# Fitting an antibody Fv to a Chloroflexus Mrr domain protein

A surface that mixes nonpolar and charged side chains sets a binder two tasks. It must cover the oily groups closely enough to exclude water, while giving any charge it buries a polar partner. The site considered here, on a restriction endonuclease type IV Mrr domain-containing protein from Chloroflexus, poses both: a helix presents phenylalanine and leucine, an adjoining loop carries arginine and aspartate, and nearby strands add more nonpolar surface.

Target sequence: MKVTVRDAAAHARRLGYHVIAAEQLRATRCLLVLAEPSGQPFAVLIQRRALITAADVQDFAEMLFLRRLDRGLLIAVDGGFSNEARRTAQELRQATITLATDIPPASGFAPAGLSPVVDLK

Starting Fv: VH: EVQLVQSGPEVKKPGASIKVSCRASGYTFTDQNITWVRQAPGQGLEWMGWINPDTGITNSAQKFQGRVTMTTDTSTSTAYMEVRSLRSDDTAVYYCARMVLLDSTGLYLDYWGQGTLVTVSS VL: DIVMTQSPLSLPVTLGQPASISCRSSRGLPVVNGNTQLNWFQQRPGQSPRRLIHNVSNRVSGVPDRFSGSGSRTDFTLKISRVEAEDVGVYYCMQISPGTDTFGQGTKVEIK

Structure prediction before any mutation:
């Protein structure tokens, strides 16, 4: 199953974000750069994988750095996060990476696991 | 060949503004960030900020926030940096530099403009 | 913001002798795919800065092998194994972080 950047961008707009950039990286992986109307930009990496690893978190941290961003949201579609991935995200010093299963609404950045579910397929 | 060509030297009075241009050639302008750096006479290099020409995202050093505006004109492959409310301690050479990804693992300022001397005096 | 501190600020050297320049950051620098984001530049008198070393130790193309870089986390060193007359100038370390960049104060290398 694909993760299309077109559907992801449309989903982000419905949640109240401005979509600054959108990039299809692979059939199962896309990247958005979003902002709230008066907020600073951040990246959202959306990927379909059964298990998101510490290496995946480190790869996203690299993507953030190369785009000059220091905040990111890593979305697991139909999957979960390893304990090492969670620890890696918590220990990062160069960026703040939040792990989640969906993009939260723009205002009131929701706690993990409470975001509305939208079909990203 | 990559080149960054800046506008010529200027003399300004305190309170005025200056807009320095940096025309890029030899590469796809929107692919790489432009960084602005200044150097007061006899002093070291001071980072001012950067702009992503593709997204329009910018950031500037805290001391310049509110006074510095960085823009681009992609149709002419030109970056601009404007400093408002000039003071005598803004007298410096202003450089633009291209930031590139080297070896897929690091960012670097690989090509620099020739510099633009801005003198602020009453 | 990360503060970069160079020492010494003035470094008189005898031709043919080694020179060593220290750069210290106020906190650990970003690491991307195992590469610490610490760069070195050379500025000869009257010229724009020019590329020297990237990612701590990687000489940029055209840089003589008498220049070497080393270090990790917060402590970095640029060495010139045998100083030549053309090495006169000011050397800067630079860190790159998300959102901000910072130079050291510079080290002026002179022939004594």
């Amino acid at each position: 199953m694909k993760v299309t950047v077109r559907d992801a961008a449309a989903h982000a707009r419905r949640l109240g974000y401005h979509v600054i950039a959108a990039e299809q990286l692979r059939a199962t992986r896309c990247l958005l750069v979003l902002a709230e109307p008066s907020g600073q930009p951040f990246a959202v990496l959306i990927q379909r994988r059964a298990l998101i690893t510490a290496a995946d978190v480190q790869d996203f941290a690299e993507m953030l750095f190369l785009r000059r961003l220091d905040r990111g949201l890593l979305i697991a579609v139909d999957g979960g996060f390893s304990n090492e991935a969670r620890r890696t995200a918590q220990e990062l010093r160069q960026a703040t990476i939040t792990l989640a299963t969906d993009i939260p609404p723009a205002s009131g950045f929701a706690p993990a696991g409470l975001s509305p579910v939208v079909d990203l397929k | 060949e990559v080149q960054l060509v800046q506008s010529g030297p200027e003399v300004k009075k305190p309170g005025a503004s200056i807009k320095v241009s940096c025309r890029a050639s030899g590469y796809t302008f929107t692919d790489q960030n432009i960084t602005w750096v200044r150097q007061a006479p006899g002093q070291g290099l001071e980072w001012m900020g950067w702009i992503n020409p593709d997204t329009g995202i910018t950031n500037s050093a805290q001391k310049f926030q509110g006074r510095v505006t960085m823009t681009t004109d992609t149709s002419t492959s030109t970056a601009y940096m404007e400093v408002r409310s000039l003071r005598s301690d803004d007298t410096a050479v202003y450089y633009c530099a291209r930031m590139v990804l080297l070896d897929s693992t690091g960012l670097y300022l690989d090509y620099w403009g020739q510099g633009t001397l801005v003198t602020v005096s009453s | 913001d990360i503060v970069m501190t160079q020492s010494p600020l003035s470094l008189p050297v005898t031709l043919g002798q080694p020179a060593s320049i220290s750069c210290r950051s106020s906190r650990g620098l970003p690491v991307v795919n195992g590469n610490t984001q610490l760069n070195w530049f050379q500025q000869r008198p009257g010229q724009s800065p020019r590329r020297l070393i990237h990612n701590v130790s990687n000489r940029v193309s055209g840089v003589p092998d008498r220049f070497s870089g080393s270090g990790s986390r917060t402590d970095f060193t640029l060495k010139i194994s045998r100083v030549e007359a053309e090495d006169v100038g000011v050397y800067y370390c630079m860190q790159i972080s998300p959102g901000t960049d910072t130079f050291g104060q510079g080290t002026k290398v002179e022939i004594k």

Binder residues are labelled VH or VL, and numbering is sequential along each chain rather than by an antibody scheme. Every structure and every effect on binding described here is computed, and none is measured.

In the starting model, CDR-H2 meets the target's Ile20, Pro41 and Arg68, while CDR-H3 and CDR-L1 lie against the helix bearing Phe65 and Leu66. CDR-L3 also reaches target Phe65 and Arg68, along with Asp70 and Gln94. Each step makes one mutation in the parent, meaning the best design so far, and is judged against it.

## Step 1: VL p.Val32Ile

VL Val32, in CDR-L1, rests against Glu62 and Phe65 of the target helix. Isoleucine lengthens it by one carbon.

The mutation is predicted to be neutral, and the parent stays. Isoleucine touches the same residues, while VH Leu107 loses contact with target Leu66. The extra carbon appears to fit without adding anything useful.

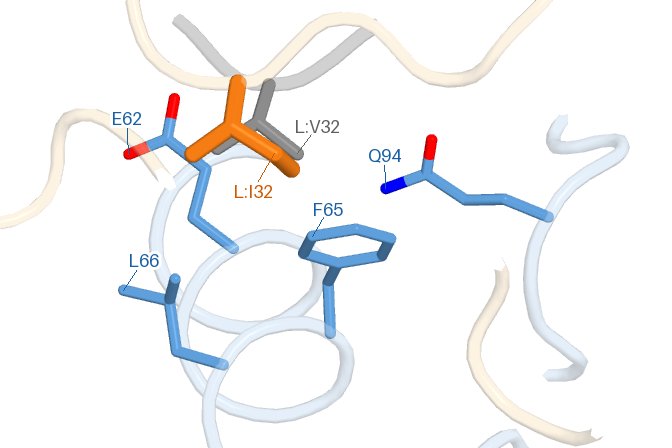
VL p.Val32Ile beside target Glu62, Phe65, Leu66 and Gln94, with the old side chain gray, the new one orange and the target residues blue. The close-ups each come from a single predicted structure, whose polar contacts are dashed; a bond that most other predictions lack is treated as absent in the text.

## Step 2: VH p.Ile57Trp

VH Ile57, in CDR-H2, lies against Pro41 in a target strand. Tryptophan replaces its branched chain with a broad double ring.

Predicted binding is greatly reduced, so isoleucine is retained. The variant cannot be placed reliably on the target, which leaves no new contacts to inspect. One possibility is that the rigid indole is the wrong shape for the space that isoleucine occupies.

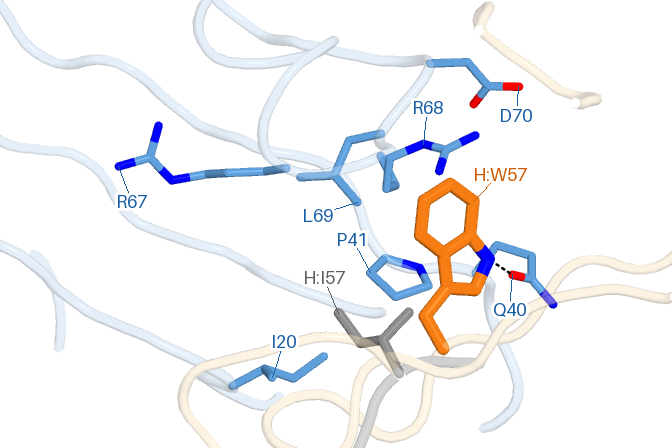
VH p.Ile57Trp with target Ile20, Gln40, Pro41 and Arg67 through Asp70.

## Step 3: VH p.Ile57Val

The same VH isoleucine, against target Pro41, now becomes valine, which keeps the branching but has one carbon fewer.

This variant is predicted to bind far more weakly and is discarded. It too lacks a dependable bound structure. Since a larger and a smaller residue both fare badly, the position seems to need a particular fit as well as nonpolar character.

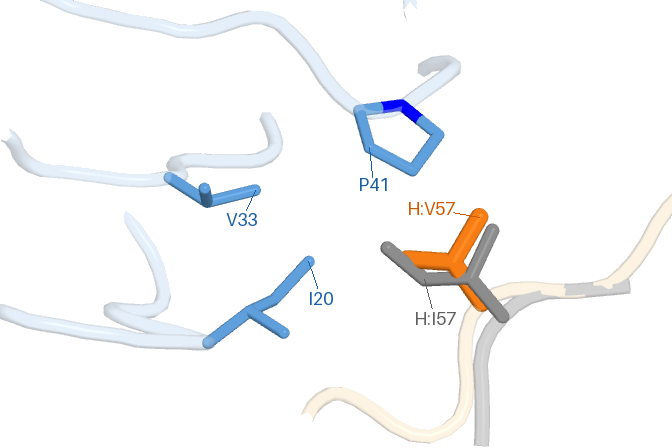
VH p.Ile57Val with target Ile20, Val33 and Pro41.

## Step 4: VL p.Gly99Lys

VL Gly99, in CDR-L3, only grazes target Arg68. Lysine puts a long, positively charged side chain where there is none.

The mutation is predicted to be beneficial, and the variant becomes the parent. VL Lys99 lies against target Asp70 and forms a salt bridge with it. The gain plausibly comes from reaching this acidic loop residue, although the step does not separate added contact from charge pairing.

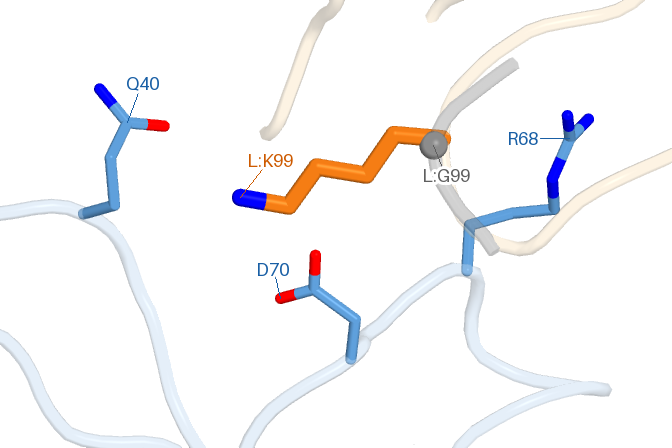
VL p.Gly99Lys with target Gln40, Arg68 and Asp70.

## Step 5: VL p.Ile96Thr

In the new parent, VL Ile96 of CDR-L3 makes only glancing contact with target Phe65 and Arg68. Threonine is smaller and carries a hydroxyl.

Predicted binding is essentially unchanged, and the mutation is not kept. Threonine sits against target Phe65. Nearby, VL Thr100 gains a backbone hydrogen bond to target Arg68, and VL Lys99 loses its salt bridge. These changes may offset each other, or each may count for little.

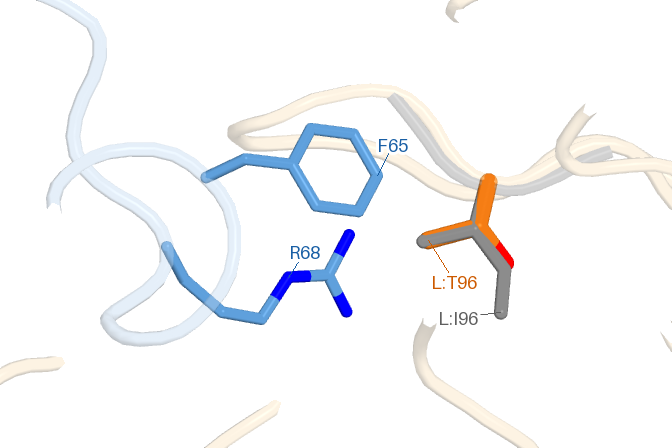
VL p.Ile96Thr with target Phe65 and Arg68.

## Step 6: VH p.Gly106Leu

VH Gly106, in CDR-H3, just brushes target Leu66. Leucine introduces a sizeable nonpolar side chain at this point.

The change is predicted to be strongly deleterious, so glycine stays. No trustworthy arrangement of the complex emerges. Glycine permits close approaches and backbone angles that other residues disfavor, and the loop may depend on either property.

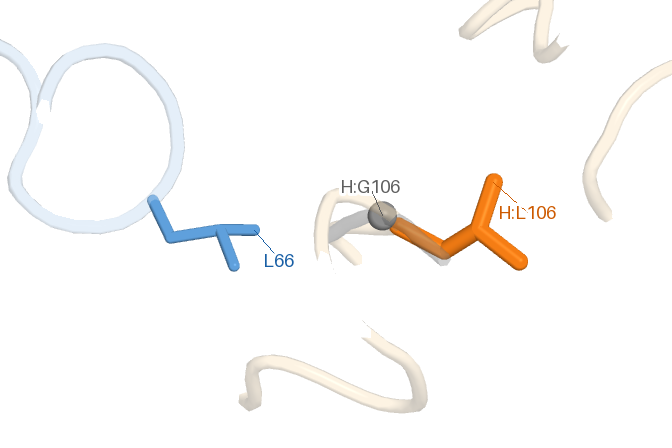
VH p.Gly106Leu near target Leu66, with the variant laid onto the parent's pose.

## Step 7: VL p.Ser97Asn

VL Ser97, in CDR-L3, makes a backbone hydrogen bond to target Arg68. Asparagine offers a somewhat larger polar side chain.

The predicted effect is neutral, leaving the parent in place. The hydrogen bond persists, as a main-chain interaction often can when the side chain changes. The salt bridge from VL Lys99 to target Asp70 again disappears without evident cost, which suggests that it is not essential.

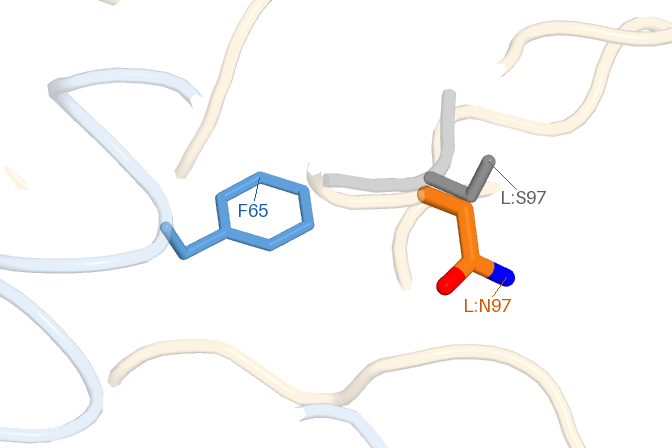
VL p.Ser97Asn with target Phe65.

## Step 8: VL p.Asp101Ser

VL Asp101, in CDR-L3, forms a salt bridge with target Arg68. Serine can still hydrogen-bond, but is shorter and uncharged.

Predicted binding is sharply reduced, and aspartate is retained. The variant has no reliable docking geometry. In the starting model, target Arg68 is also flanked by VH Trp50 and VH Met99, and an arginine in such nonpolar company probably needs a countercharge that a hydroxyl cannot supply.

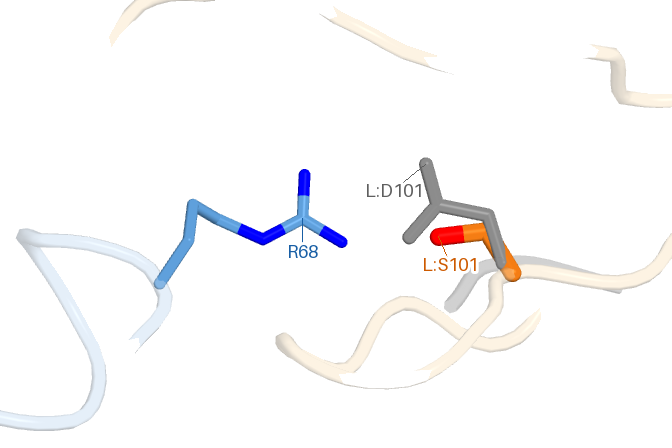
VL p.Asp101Ser near target Arg68, with the variant superimposed on the parent's pose.

## Step 9: VL p.Asp101Gly

Here the same VL aspartate, paired with target Arg68, becomes glycine, which removes the side chain and frees the backbone.

The Fv is again predicted to bind much more weakly, and the parent stands. Its position on the target is uncertain. Serine and glycine share the loss of the carboxylate, making the missing charge pair the simplest explanation for both results.

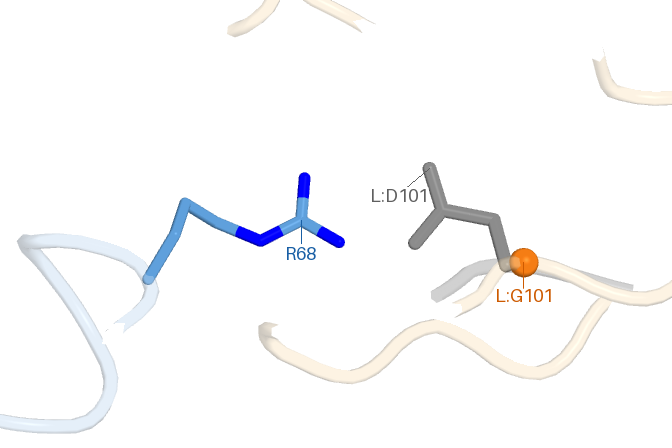
VL p.Asp101Gly near target Arg68, with the variant placed in the parent's pose.

## Step 10: VH p.Asp103Glu

VH Asp103, in CDR-H3, has no consistent contact with the target. Glutamate keeps its charge and adds a methylene group.

Predicted binding is improved, and the mutation joins VL Lys99 in the parent. VH Glu103 now touches target Leu66. Leucine has no charge to pair with, so the likely advantage is reach, with the longer chain covering some nonpolar surface. The VL Lys99 salt bridge is absent from this new parent.

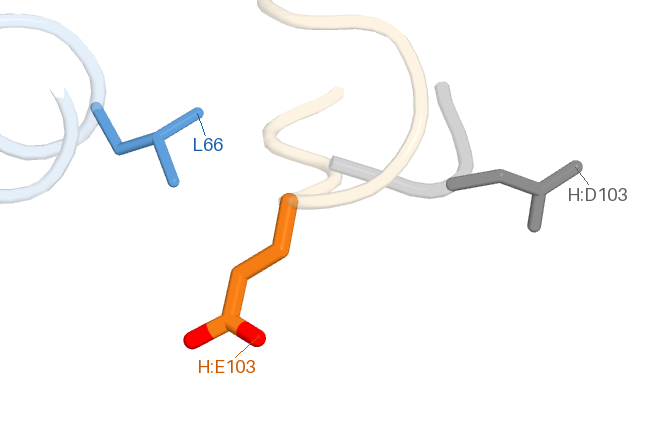
VH p.Asp103Glu near target Leu66, with the old binder laid onto the new pose.

## Step 11: VH p.Leu107Thr

VH Leu107, in CDR-H3, nestles against target Phe65, Leu66 and Arg68. Threonine is shorter, more polar and branched closer to the backbone.

The mutation is predicted to be highly deleterious and is dropped. No credible bound structure is available, but the parent suggests a reason: threonine probably cannot cover the nonpolar patch that leucine spans.

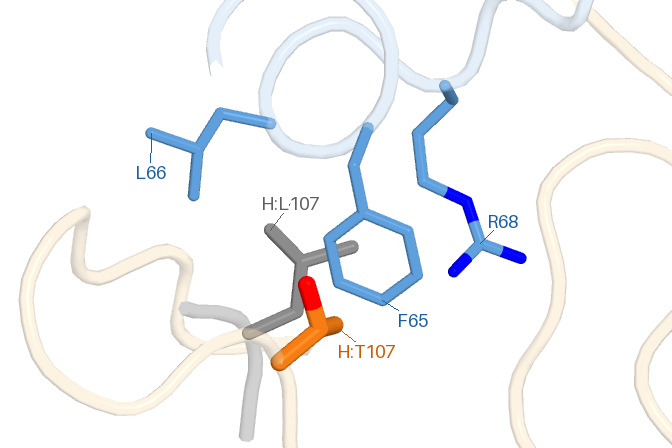
VH p.Leu107Thr with target Phe65, Leu66 and Arg68.

## Step 12: VL p.Pro30Ala

VL Pro30, in CDR-L1, leans on target Phe65. Alanine remains small and nonpolar but lacks the ring that restrains the backbone.

Predicted binding is about unchanged, so proline remains. Alanine keeps the contact with target Phe65 and also touches Gln94. A small nonpolar group seems sufficient here, with or without proline's rigidity.

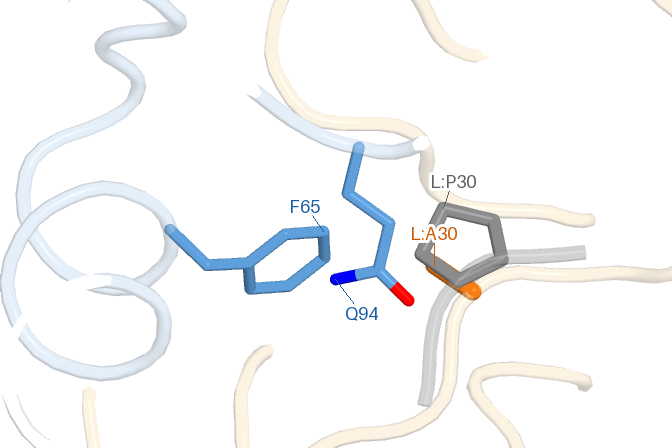
VL p.Pro30Ala with target Phe65 and Gln94.

## Step 13: VH p.Leu102Val

VH Leu102, in CDR-H3, makes only marginal contact with target Leu66. Valine shortens the side chain.

This substitution is predicted to be neutral and is not carried forward. Valine likewise only skims target Leu66. Unlike VH Leu107 in the same loop, this leucine apparently has little interface to lose.

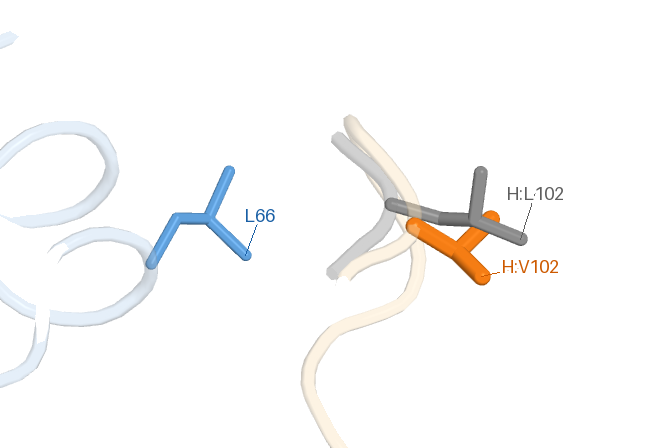
VH p.Leu102Val with target Leu66.

## Step 14: VH p.Ile57Tyr

In the current parent, VH Ile57 touches both Ile20 and Pro41 of the target. Tyrosine substitutes a flat ring tipped with a hydroxyl.

The variant is predicted to bind far more weakly and is set aside. Tyrosine contacts target Pro41 but not Ile20. In CDR-H3, VH Leu101 gains contact with target Leu66 while VH Glu103 loses it, hinting that the ring shifts how VH sits. Together with tryptophan and valine, this points to a narrow preference for isoleucine's size and shape.

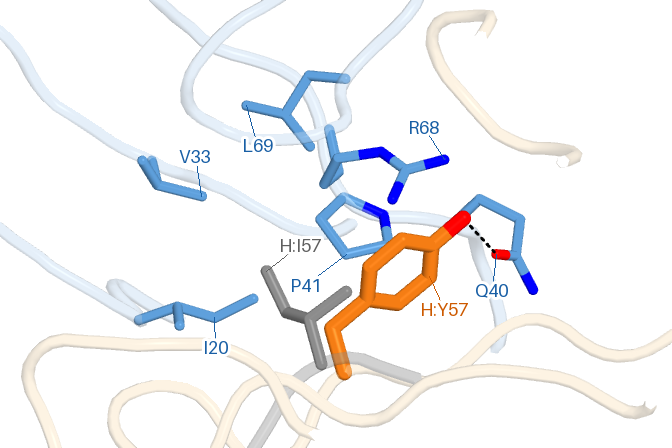
VH p.Ile57Tyr with target Ile20, Val33, Gln40, Pro41, Arg68 and Leu69.

## Step 15: VH p.Gly106Leu

VH Gly106 still lies at the fringe of target Leu66. The mutation from step 6 is now made in a parent carrying VH Glu103.

Once more predicted binding is greatly reduced, and glycine is kept. The complex again cannot be modelled with confidence. Whatever leucine disturbs, perhaps spacing or loop shape, the nearby glutamate does not make up for it.

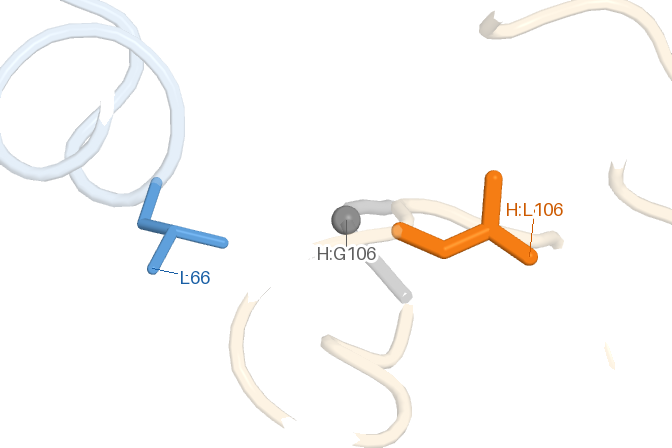
VH p.Gly106Leu near target Leu66, with the variant overlaid on the parent's pose.

## Step 16: VL p.Ser97Trp

VL Ser97 continues to hold target Arg68 through a backbone hydrogen bond. Tryptophan gives this position a large aromatic side chain.

The variant is predicted to bind more tightly and becomes the parent. VL Trp97 preserves the hydrogen bond and also lies against target Gln94. Serine, asparagine and tryptophan all support the backbone interaction, so the gain probably comes from the indole reaching surface that the smaller residues do not.

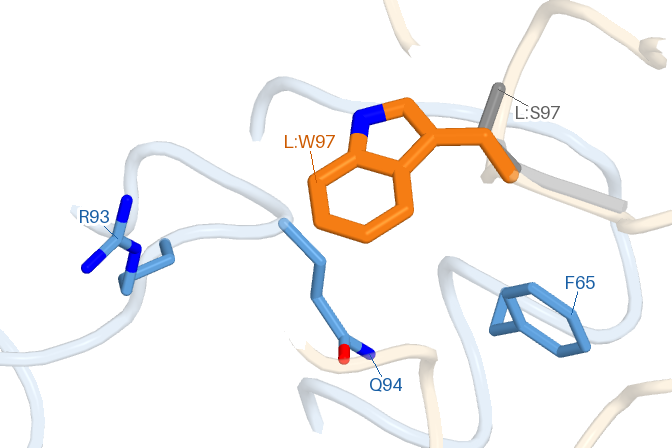
VL p.Ser97Trp with target Phe65, Arg93 and Gln94.

## The design with VL p.Gly99Lys, VH p.Asp103Glu and VL p.Ser97Trp

The best design carries these three mutations. It is predicted to bind far more tightly than the starting Fv, and its interface is modelled with confidence.

Final Fv: VH: EVQLVQSGPEVKKPGASIKVSCRASGYTFTDQNITWVRQAPGQGLEWMGWINPDTGITNSAQKFQGRVTMTTDTSTSTAYMEVRSLRSDDTAVYYCARMVLLESTGLYLDYWGQGTLVTVSS VL: DIVMTQSPLSLPVTLGQPASISCRSSRGLPVVNGNTQLNWFQQRPGQSPRRLIHNVSNRVSGVPDRFSGSGSRTDFTLKISRVEAEDVGVYYCMQIWPKTDTFGQGTKVEIK

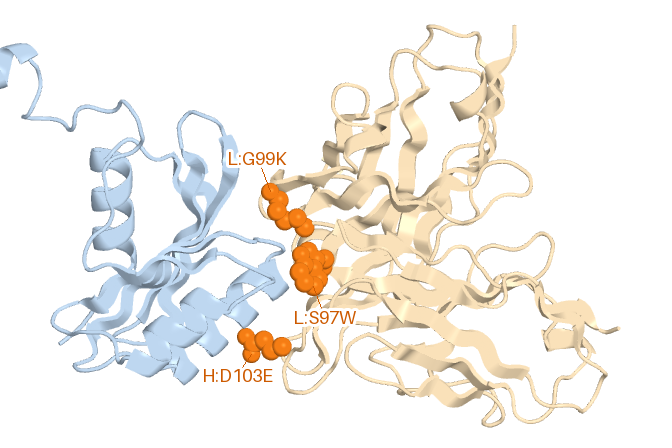
The whole final complex, with the target pale blue, the binder pale orange and the side chains that differ from the start as orange spheres.

## What this target wants from a binder

The predictions favor an interface built around target Arg68 and the neighbouring Phe65 and Leu66. The arginine receives a countercharge from VL Asp101, aromatic cover from VH Trp50, and backbone hydrogen bonds from VL Trp97, Pro98 and Thr100. The helix is best served by nonpolar cover, notably VH Leu107, with VL Pro30, Val32, Gln37 and Ile96 gathered around target Phe65. Against target Ile20 and Pro41, isoleucine is favored at VH position 57 over every alternative tried.

The predicted gains come from longer side chains at positions whose original side chains contribute little contact: glutamate at VH 103 to reach target Leu66, tryptophan at VL 97 to reach target Gln94, and lysine at VL 99 to reach target Asp70. That lysine stays in contact in the final model even without its salt bridge. The modest substitutions at VL 30, 32 and 96 and at VH 102 are tolerated but bring no predicted benefit.

The changes to avoid, according to the predictions, are removing the acid at VL 101, making VH 107 small and polar, putting a bulky residue such as leucine in place of VH Gly106, and either enlarging or trimming VH Ile57.